Engineer: The target is a helix-turn-helix domain protein from Pelosinus: MSSNKLGNYIKNIRGNMSLRDFAKLCGISHTHIDSIEKGVDPRTNKTVRPTVETLNKISLGAGISIKKLVDLSMDITSDEIPLIQSKEAKCKDLIEFLKQPEVLLDGKLLTEEDKAKIKASLKIIFHDVKQEKKREKS

The starting nanobody, numbered sequentially along its chain, is: QVQLQESGGGLVQPGGSLRLSCIASGRTSSLFRTGWFRQVPGKERTFVSGINLYNDIIYYVNSVKGRFTISRDRAKNTVYLQMNSLKPEDTAVYYCAAVDYDTAEWYWGQGTQVTVSS

Computed backbone of the complex, before any changes:
């Protein structure tokens, strides 16, 4: 069965935007976007497997997490592997997310020292968010 | 469900200005790109400008660059399109659009008519 979940997602996210305009948004060529959407290079019939660099450009341009793009490029979906490792993408606990071994901020890998600083800062900054009971009145 | 409502269209002379507004309501938390498309009768709807809520990057098609400015007010869930130096070629129905990050589903407003005529 042909599987091109990344390409289908990108085509849907592009919607009515032209290939050329979307390519400019992402900083890659429109023919490269077209090949990714189709899953094959139409000139060579070879499978298109985007590099991490290409996925990062799409991530930054289209505002899609690199993890989602990587998962889609590996043909991992809720339909195929939903129950095996299903919790990471759906868990929105930022502190638990920072415990992962490779966490990026603006494309740079965070060290454990960086993660510790971020945790401390978040606890200070968002104290009122955690004490939410009165948030609707402010 | 997401509802988008445009306002601010109208009739203006060439060289004039209009400001379009798009208010989003409903389940808006997973929207990550919003923007404007326009449609001339008998032709396909075409992209005009958009803003990426993930990284705040703004894009304009070449035909409007320098004349149109997109902006937003996060507190009001509102996106604006300031249209200056309007030309007869800008005459169209302008649609606000947004796309959901999780589902990749597009939501559309009802459209607002912009007419540039001498």
């Amino acid at each position: 069965m042909s599987s091109n979940k990344l390409g289908n997602y990108i085509k849907n996210i592009r919607g009515n935007m032209s290939l050329r305009d979307f390519a400019k948004l992402c900083g890659i060529s429109h023919t490269h976007i077209d090949s990714i959407e189709k899953g094959v290079d139409p000139r060579t019939n070879k499978t298109v497997r985007p590099t991490v660099e290409t996925l990062n450009k799409i991530s930054l341009g289209a505002g899609i997490s690199i993890k989602k793009l990587v998962d889609l490029s590996m043909d991992i979906t809720s339909d195929e592997i939903p129950l095996i490792q299903s919790k990471e993408a759906k868990c929105k606990d930022l502190i638990e997310f920072l415990k992962q071994p490779e966490v990026l901020l603006d494309g740079k890998l965070l060290t454990e020292e960086d993660k510790a600083k971020i945790k401390a800062s978040l606890k200070i900054i968002f104290h009122d968010v955690k004490q939410e009971k009165k948030r609707e009145k402010s | 469900q997401v509802q988008l409502q445009e306002s601010g269209g109208g009739l203006v002379q060439p060289g004039g200005s209009l400001r379009l507004s798009c208010i989003a309501s409903g389940r808006t938390s997973s929207l990550f790109r919003t923007g404007w498309f326009r449609q001339v009768p008998g032709k396909e709807r075409t992209f005009v400008s958009g803003i990426n809520l993930y990284n705040d990057i703004i894009y304009y098609v070449n035909s409007v660059k320098g004349r149109f400015t997109i902006s937003r007010d996060r507190a009001k869930n509102t996106v604006y399109l300031q249209m200056n130096s309007l030309k007869p070629e800008d005459t169209a129905v302008y649609y606000c659009a947004a796309v959901d990050y999780d589902t990749a589903e597009w939501y559309w407003g009802q459209g607002t008519q912009v007419t540039v005529s001498s």

Analyst: Every structure and binding effect discussed here is predicted by computation rather than measured.

Engineer: What does Asn52→Val do in the binder's CDR2?

Analyst: Computed binding goes down sharply. Asn52 hydrogen-bonds to the backbone of target Ala62, and with valine no reliable pose emerges. Valine lacks the polar amide and branches close to the backbone, and either difference could matter.

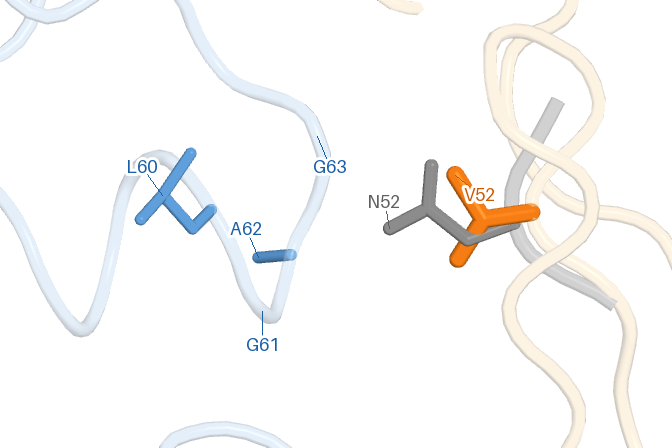
Asn52→Val beside target Leu60, Gly61, Ala62 and Gly63, with the old side chain gray, the new one orange and target residues blue. Here and below, any dashes link polar atoms that lie close in one sampled model; the text counts only contacts that most of the models share.

Engineer: How about Val99→Pro with Tyr101→Glu, in CDR3?

Analyst: That variant is expected to be a stronger binder and becomes the running best. Val99 only grazes target Ile13, whereas proline rests against it and may stiffen the loop. Glu101 keeps hydrogen bonds to target Tyr9 and the Ser65 backbone, but gives up tyrosine's other Ser65 bond and its packing against Ile64 and Lys68. Neither substitution can take sole credit. Binder Asn52 also loses its Ala62 bond, so that bond appears dispensable.

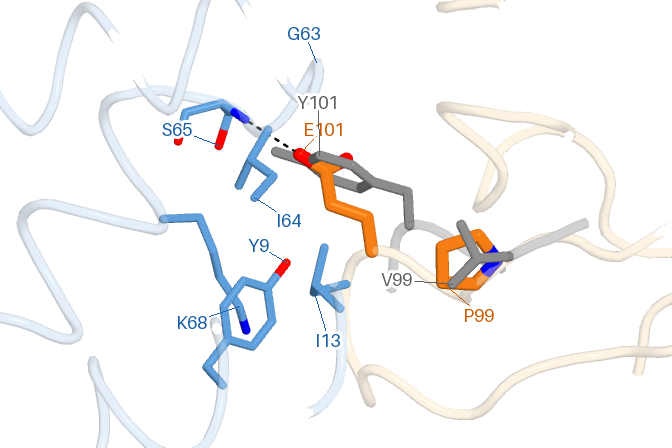
Val99→Pro and Tyr101→Glu with target Tyr9, Ile13, Ile64, Ser65 and Lys68.

Engineer: From there, what about Pro99→Val with Glu105→Thr?

Analyst: It is expected to be a much weaker binder, with no dependable pose. Removing the proline that sits against target Ile13 may be costly. Binder Glu105 has no lasting target contact, but an indirect role remains possible.

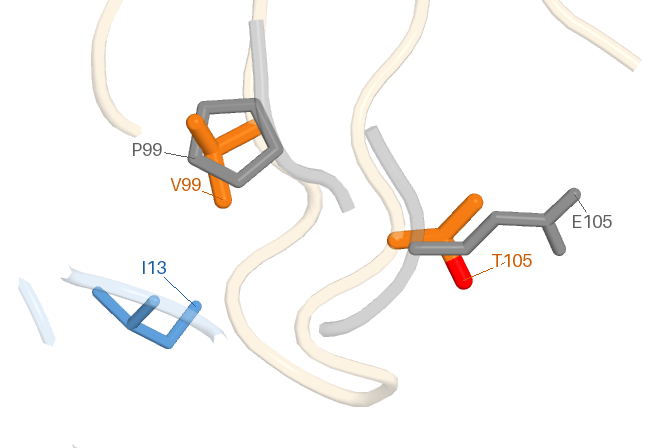
Pro99→Val and Glu105→Thr with target Ile13.

Engineer: And Tyr59→Asp in CDR2, together with Ala104→Ile in CDR3?

Analyst: Computed binding falls steeply, and the binder's placement becomes uncertain. Tyr59 lies against target Met17, Asp21 and Lys24 and hydrogen-bonds to Asp21. Aspartate would shrink that surface and bring like charges together. Ala104 nestles against target Tyr9, Asn12 and Ile13, where isoleucine may not fit. Either could be responsible.

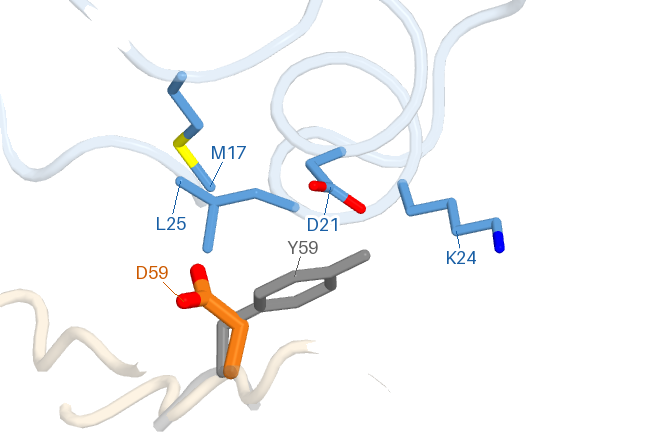
Tyr59→Asp with target Met17, Asp21, Lys24 and Leu25.

Engineer: What happens with Arg33→Val in CDR1 and Trp106→Glu in CDR3?

Analyst: A far weaker binder is expected, without a credible pose. Arg33 hydrogen-bonds to the backbone of target Ile13, while Trp106 bonds to the Asn12 backbone and covers Ile13 and Gly15. Neither replacement side chain would normally donate a hydrogen bond, and glutamate lacks the broad ring, so both losses plausibly contribute.

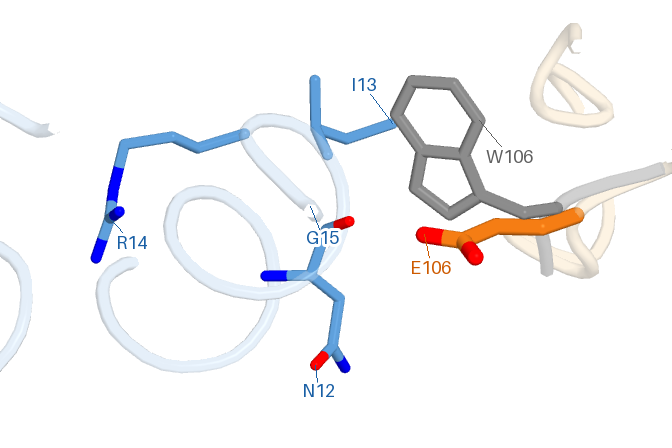
Trp106→Glu with target Asn12, Ile13, Arg14 and Gly15.

Engineer: What about Pro99→Tyr alone?

Analyst: Computed binding goes down heavily. Proline's compact ring fits against target Ile13, while tyrosine yields no trustworthy pose. I infer that the larger side chain crowds this spot or that the loop needs proline's constraint.

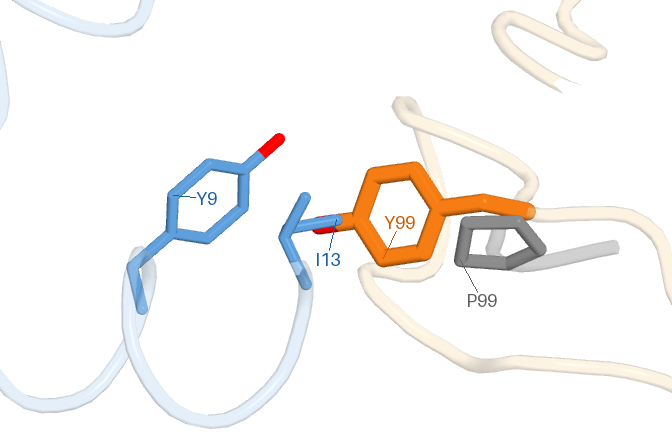
Pro99→Tyr with target Tyr9 and Ile13.

Engineer: How does Phe32→Tyr in CDR1 fare with Glu101→Trp?

Analyst: The pair is expected to make a much weaker binder, with its position unresolved. Phe32 touches target Ile13, Ala62, Gly63 and Ile64, a largely nonpolar patch that may not welcome a hydroxyl. Tryptophan adds bulk where Glu101 hydrogen-bonds to target Tyr9 and Ser65. This variant cannot separate those effects.

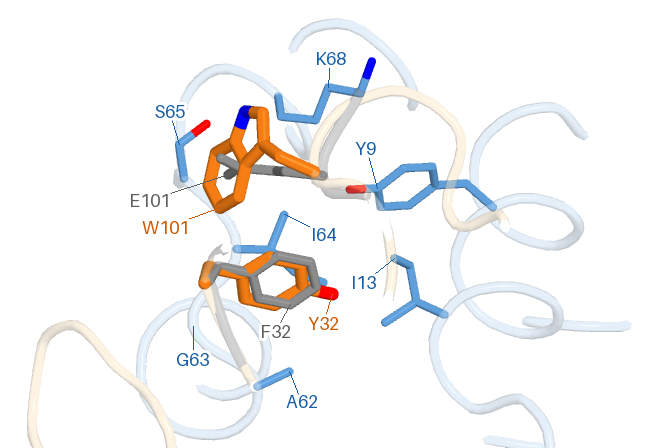
Phe32→Tyr and Glu101→Trp with target Tyr9, Ile13, Ala62, Gly63, Ile64 and Ser65.

Engineer: And Glu101→Trp by itself?

Analyst: Computed binding again drops sharply, with no reliable pose, so this substitution could account for the previous result without Tyr32. Both glutamate and the original tyrosine hydrogen-bond to target Ser65, which suggests that an aromatic ring is tolerable. Tryptophan may be too wide, or may lack a needed side-chain oxygen.

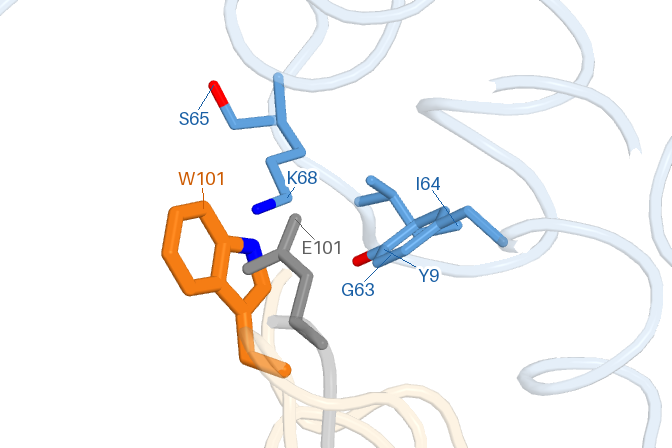
Glu101→Trp with target Tyr9, Gly63, Ile64, Ser65 and Lys68.

Engineer: What comes of Tyr54→Ala in CDR2 with Ala104→Leu?

Analyst: Expect a far weaker binder, for which no convincing pose appears. Alanine removes the ring that Tyr54 sets against target Gly63, while leucine enlarges the residue facing target Tyr9, Asn12 and Ile13. Both enlargements of Ala104 accompany large losses, suggesting tight space, though neither comes alone.

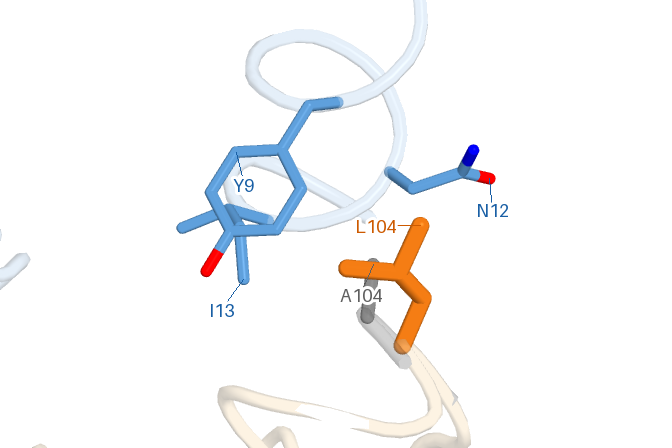
Ala104→Leu with target Tyr9, Asn12 and Ile13.

Engineer: What about Phe32→Met with Asn52→Tyr?

Analyst: Computed binding goes down by a wide margin, leaving the pose in doubt. Methionine swaps the rigid ring near target Ile13 and Ile64 for a flexible chain. Asn52 only skims the target from Leu60 to Gly63, but tyrosine may be too large beside that backbone. The loss could come from either.

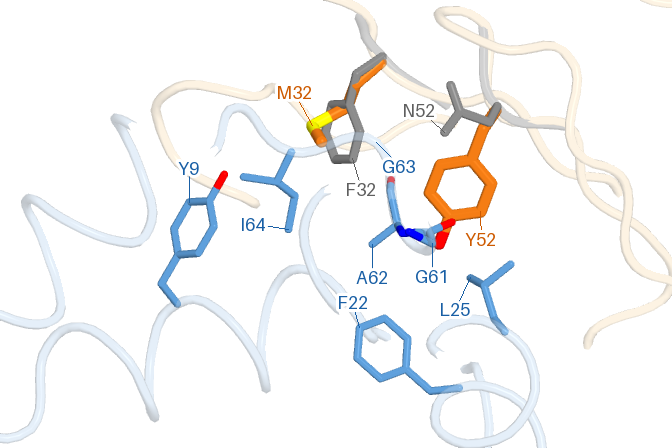
Phe32→Met and Asn52→Tyr with target Leu25, Gly61, Ala62, Gly63 and Ile64.

Engineer: And Phe32→Ile alone?

Analyst: Computed binding goes up, making this the running best. Isoleucine keeps the packing against target Ile13 and Gly63 but lets go of Ala62 and Ile64. Elsewhere, binder Glu101 gains another hydrogen bond to target Ser65, and binder Tyr59 loses its contact with target Met17. A smaller, branched hydrophobic residue may let the neighboring loops settle better.

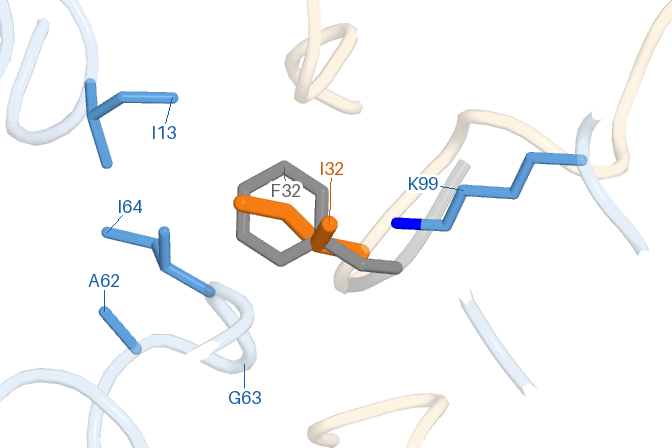
Phe32→Ile with target Ile13, Ala62, Gly63 and Ile64.

Engineer: On that design, what do Ile57→Leu in CDR2 and Pro99→Asn do?

Analyst: The variant is expected to be a much weaker binder. Leu57 brushes target Leu60 as isoleucine does, and Asn99 still lies against target Ile13, so the contacts don't explain the loss. A polar amide beside Ile13, or a looser loop, might contribute.

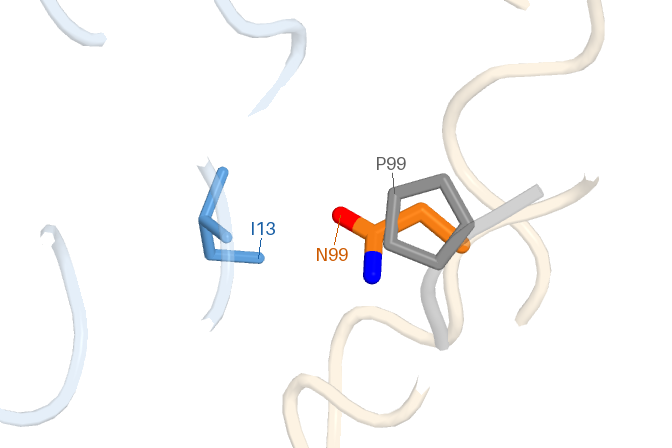
Pro99→Asn with target Ile13.

Engineer: How about Tyr54→Ser with Asp56→Thr, both in CDR2?

Analyst: A stronger binder is expected, and both substitutions join the running best. Position 54 only grazes target Gly63 before and after, and position 56 has no stable contact with either residue. Nearby, binder Arg33 trades its hydrogen bonds to the target's Ile13 and Ala62 backbone for one to the Gly61 backbone, and binder Asn52 settles against Gly63. The benefit may be indirect, through CDR2's shape, and cannot be assigned to either substitution.

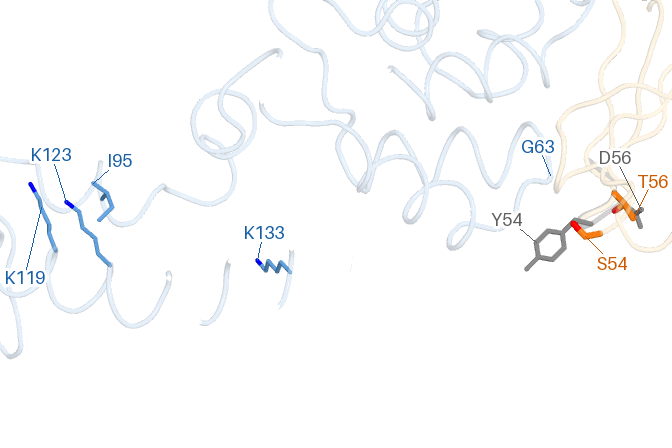
Tyr54→Ser and Asp56→Thr with target Gly63, Ile95, Lys119, Lys123 and Lys133.

Engineer: What follows from Tyr59→Ser with Pro99→Leu?

Analyst: Computed binding goes down steeply, and no dependable pose remains. Serine is probably too short to reproduce Tyr59's hydrogen bond to target Asp21 or its packing along Asp21, Lys24 and Leu25. Leucine removes the proline ring beside target Ile13. Either change could be enough.

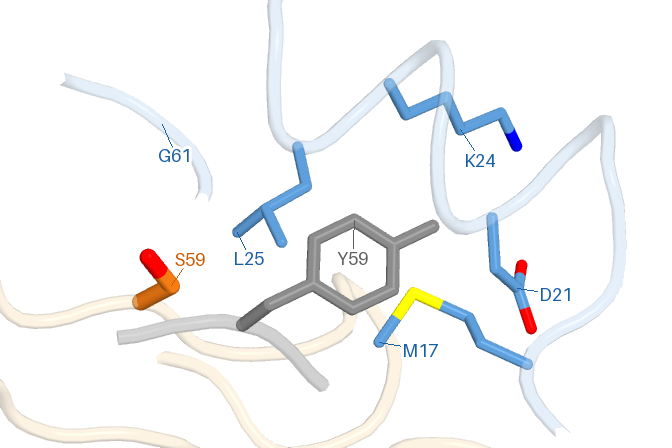
Tyr59→Ser with target Met17, Asp21, Lys24, Leu25 and Gly61.

Engineer: And Thr56→Gly with Ile57→Arg?

Analyst: That is expected to be a far weaker binder. Position 56 still has no lasting contact. Ile57 lightly touches target Leu25 and Leu60, whereas arginine grazes only Leu25. The pose shifts, costing binder Arg33 its bond to target Gly61 and binder Asn52 its packing against target Gly63. Glycine may loosen the loop, and a charge may sit poorly beside leucines.

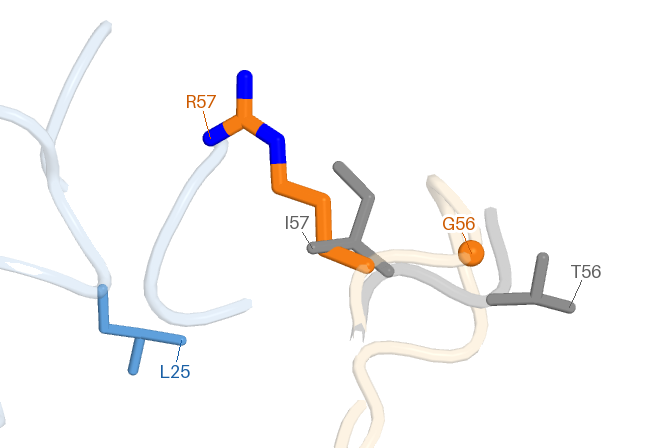
Thr56→Gly and Ile57→Arg with target Leu25.

Engineer: Which design is best overall?

Analyst: The one carrying Phe32→Ile, Tyr54→Ser, Asp56→Thr, Val99→Pro and Tyr101→Glu. It is expected to be a much stronger binder than the start, and its interface is predicted with confidence: QVQLQESGGGLVQPGGSLRLSCIASGRTSSLIRTGWFRQVPGKERTFVSGINLSNTIIYYVNSVKGRFTISRDRAKNTVYLQMNSLKPEDTAVYYCAAPDEDTAEWYWGQGTQVTVSS

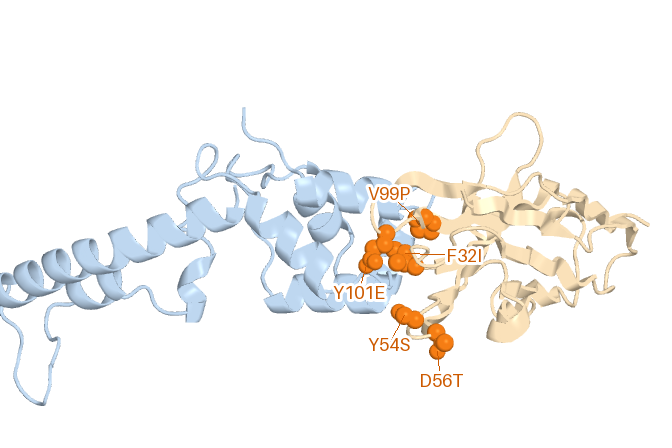
The final complex, with the target pale blue, the binder pale orange and side chains that differ from the start as orange spheres.

Engineer: What does this target want from a binder?

Analyst: The predictions favor a close, mostly nonpolar fit around the target's helical Ile13: branched Ile32, compact Pro99, small Ala104 and broad Trp106, which also bonds to the target's Asn12 backbone. Binder framework residues Phe37 and Trp108 cover the target's loop residue Asn16, and binder Phe47 covers Met17, though no variant probes these.

They also favor polar groups that reach exposed backbone. Binder Arg33, Asn52 and Asn55 bond to target Leu60 or Gly61, and binder Glu101 engages target Tyr9 and Ser65. Binder Asp102 bonds through its backbone to target Lys68. Along the target helix bearing Asp21, Lys24 and Leu25, binder Tyr59 supplies both a ring and a hydrogen bond. Small, uncharged polar residues appear to suit binder positions 54 and 56.

The clearest substitutions to avoid are Asn52→Val, Pro99→Tyr and Glu101→Trp, each sharply lowering computed binding by itself. Enlarging Ala104, shortening Tyr59, putting a charge at 57 or replacing Arg33 or Trp106 also looks unfavorable, though that evidence comes only from paired substitutions.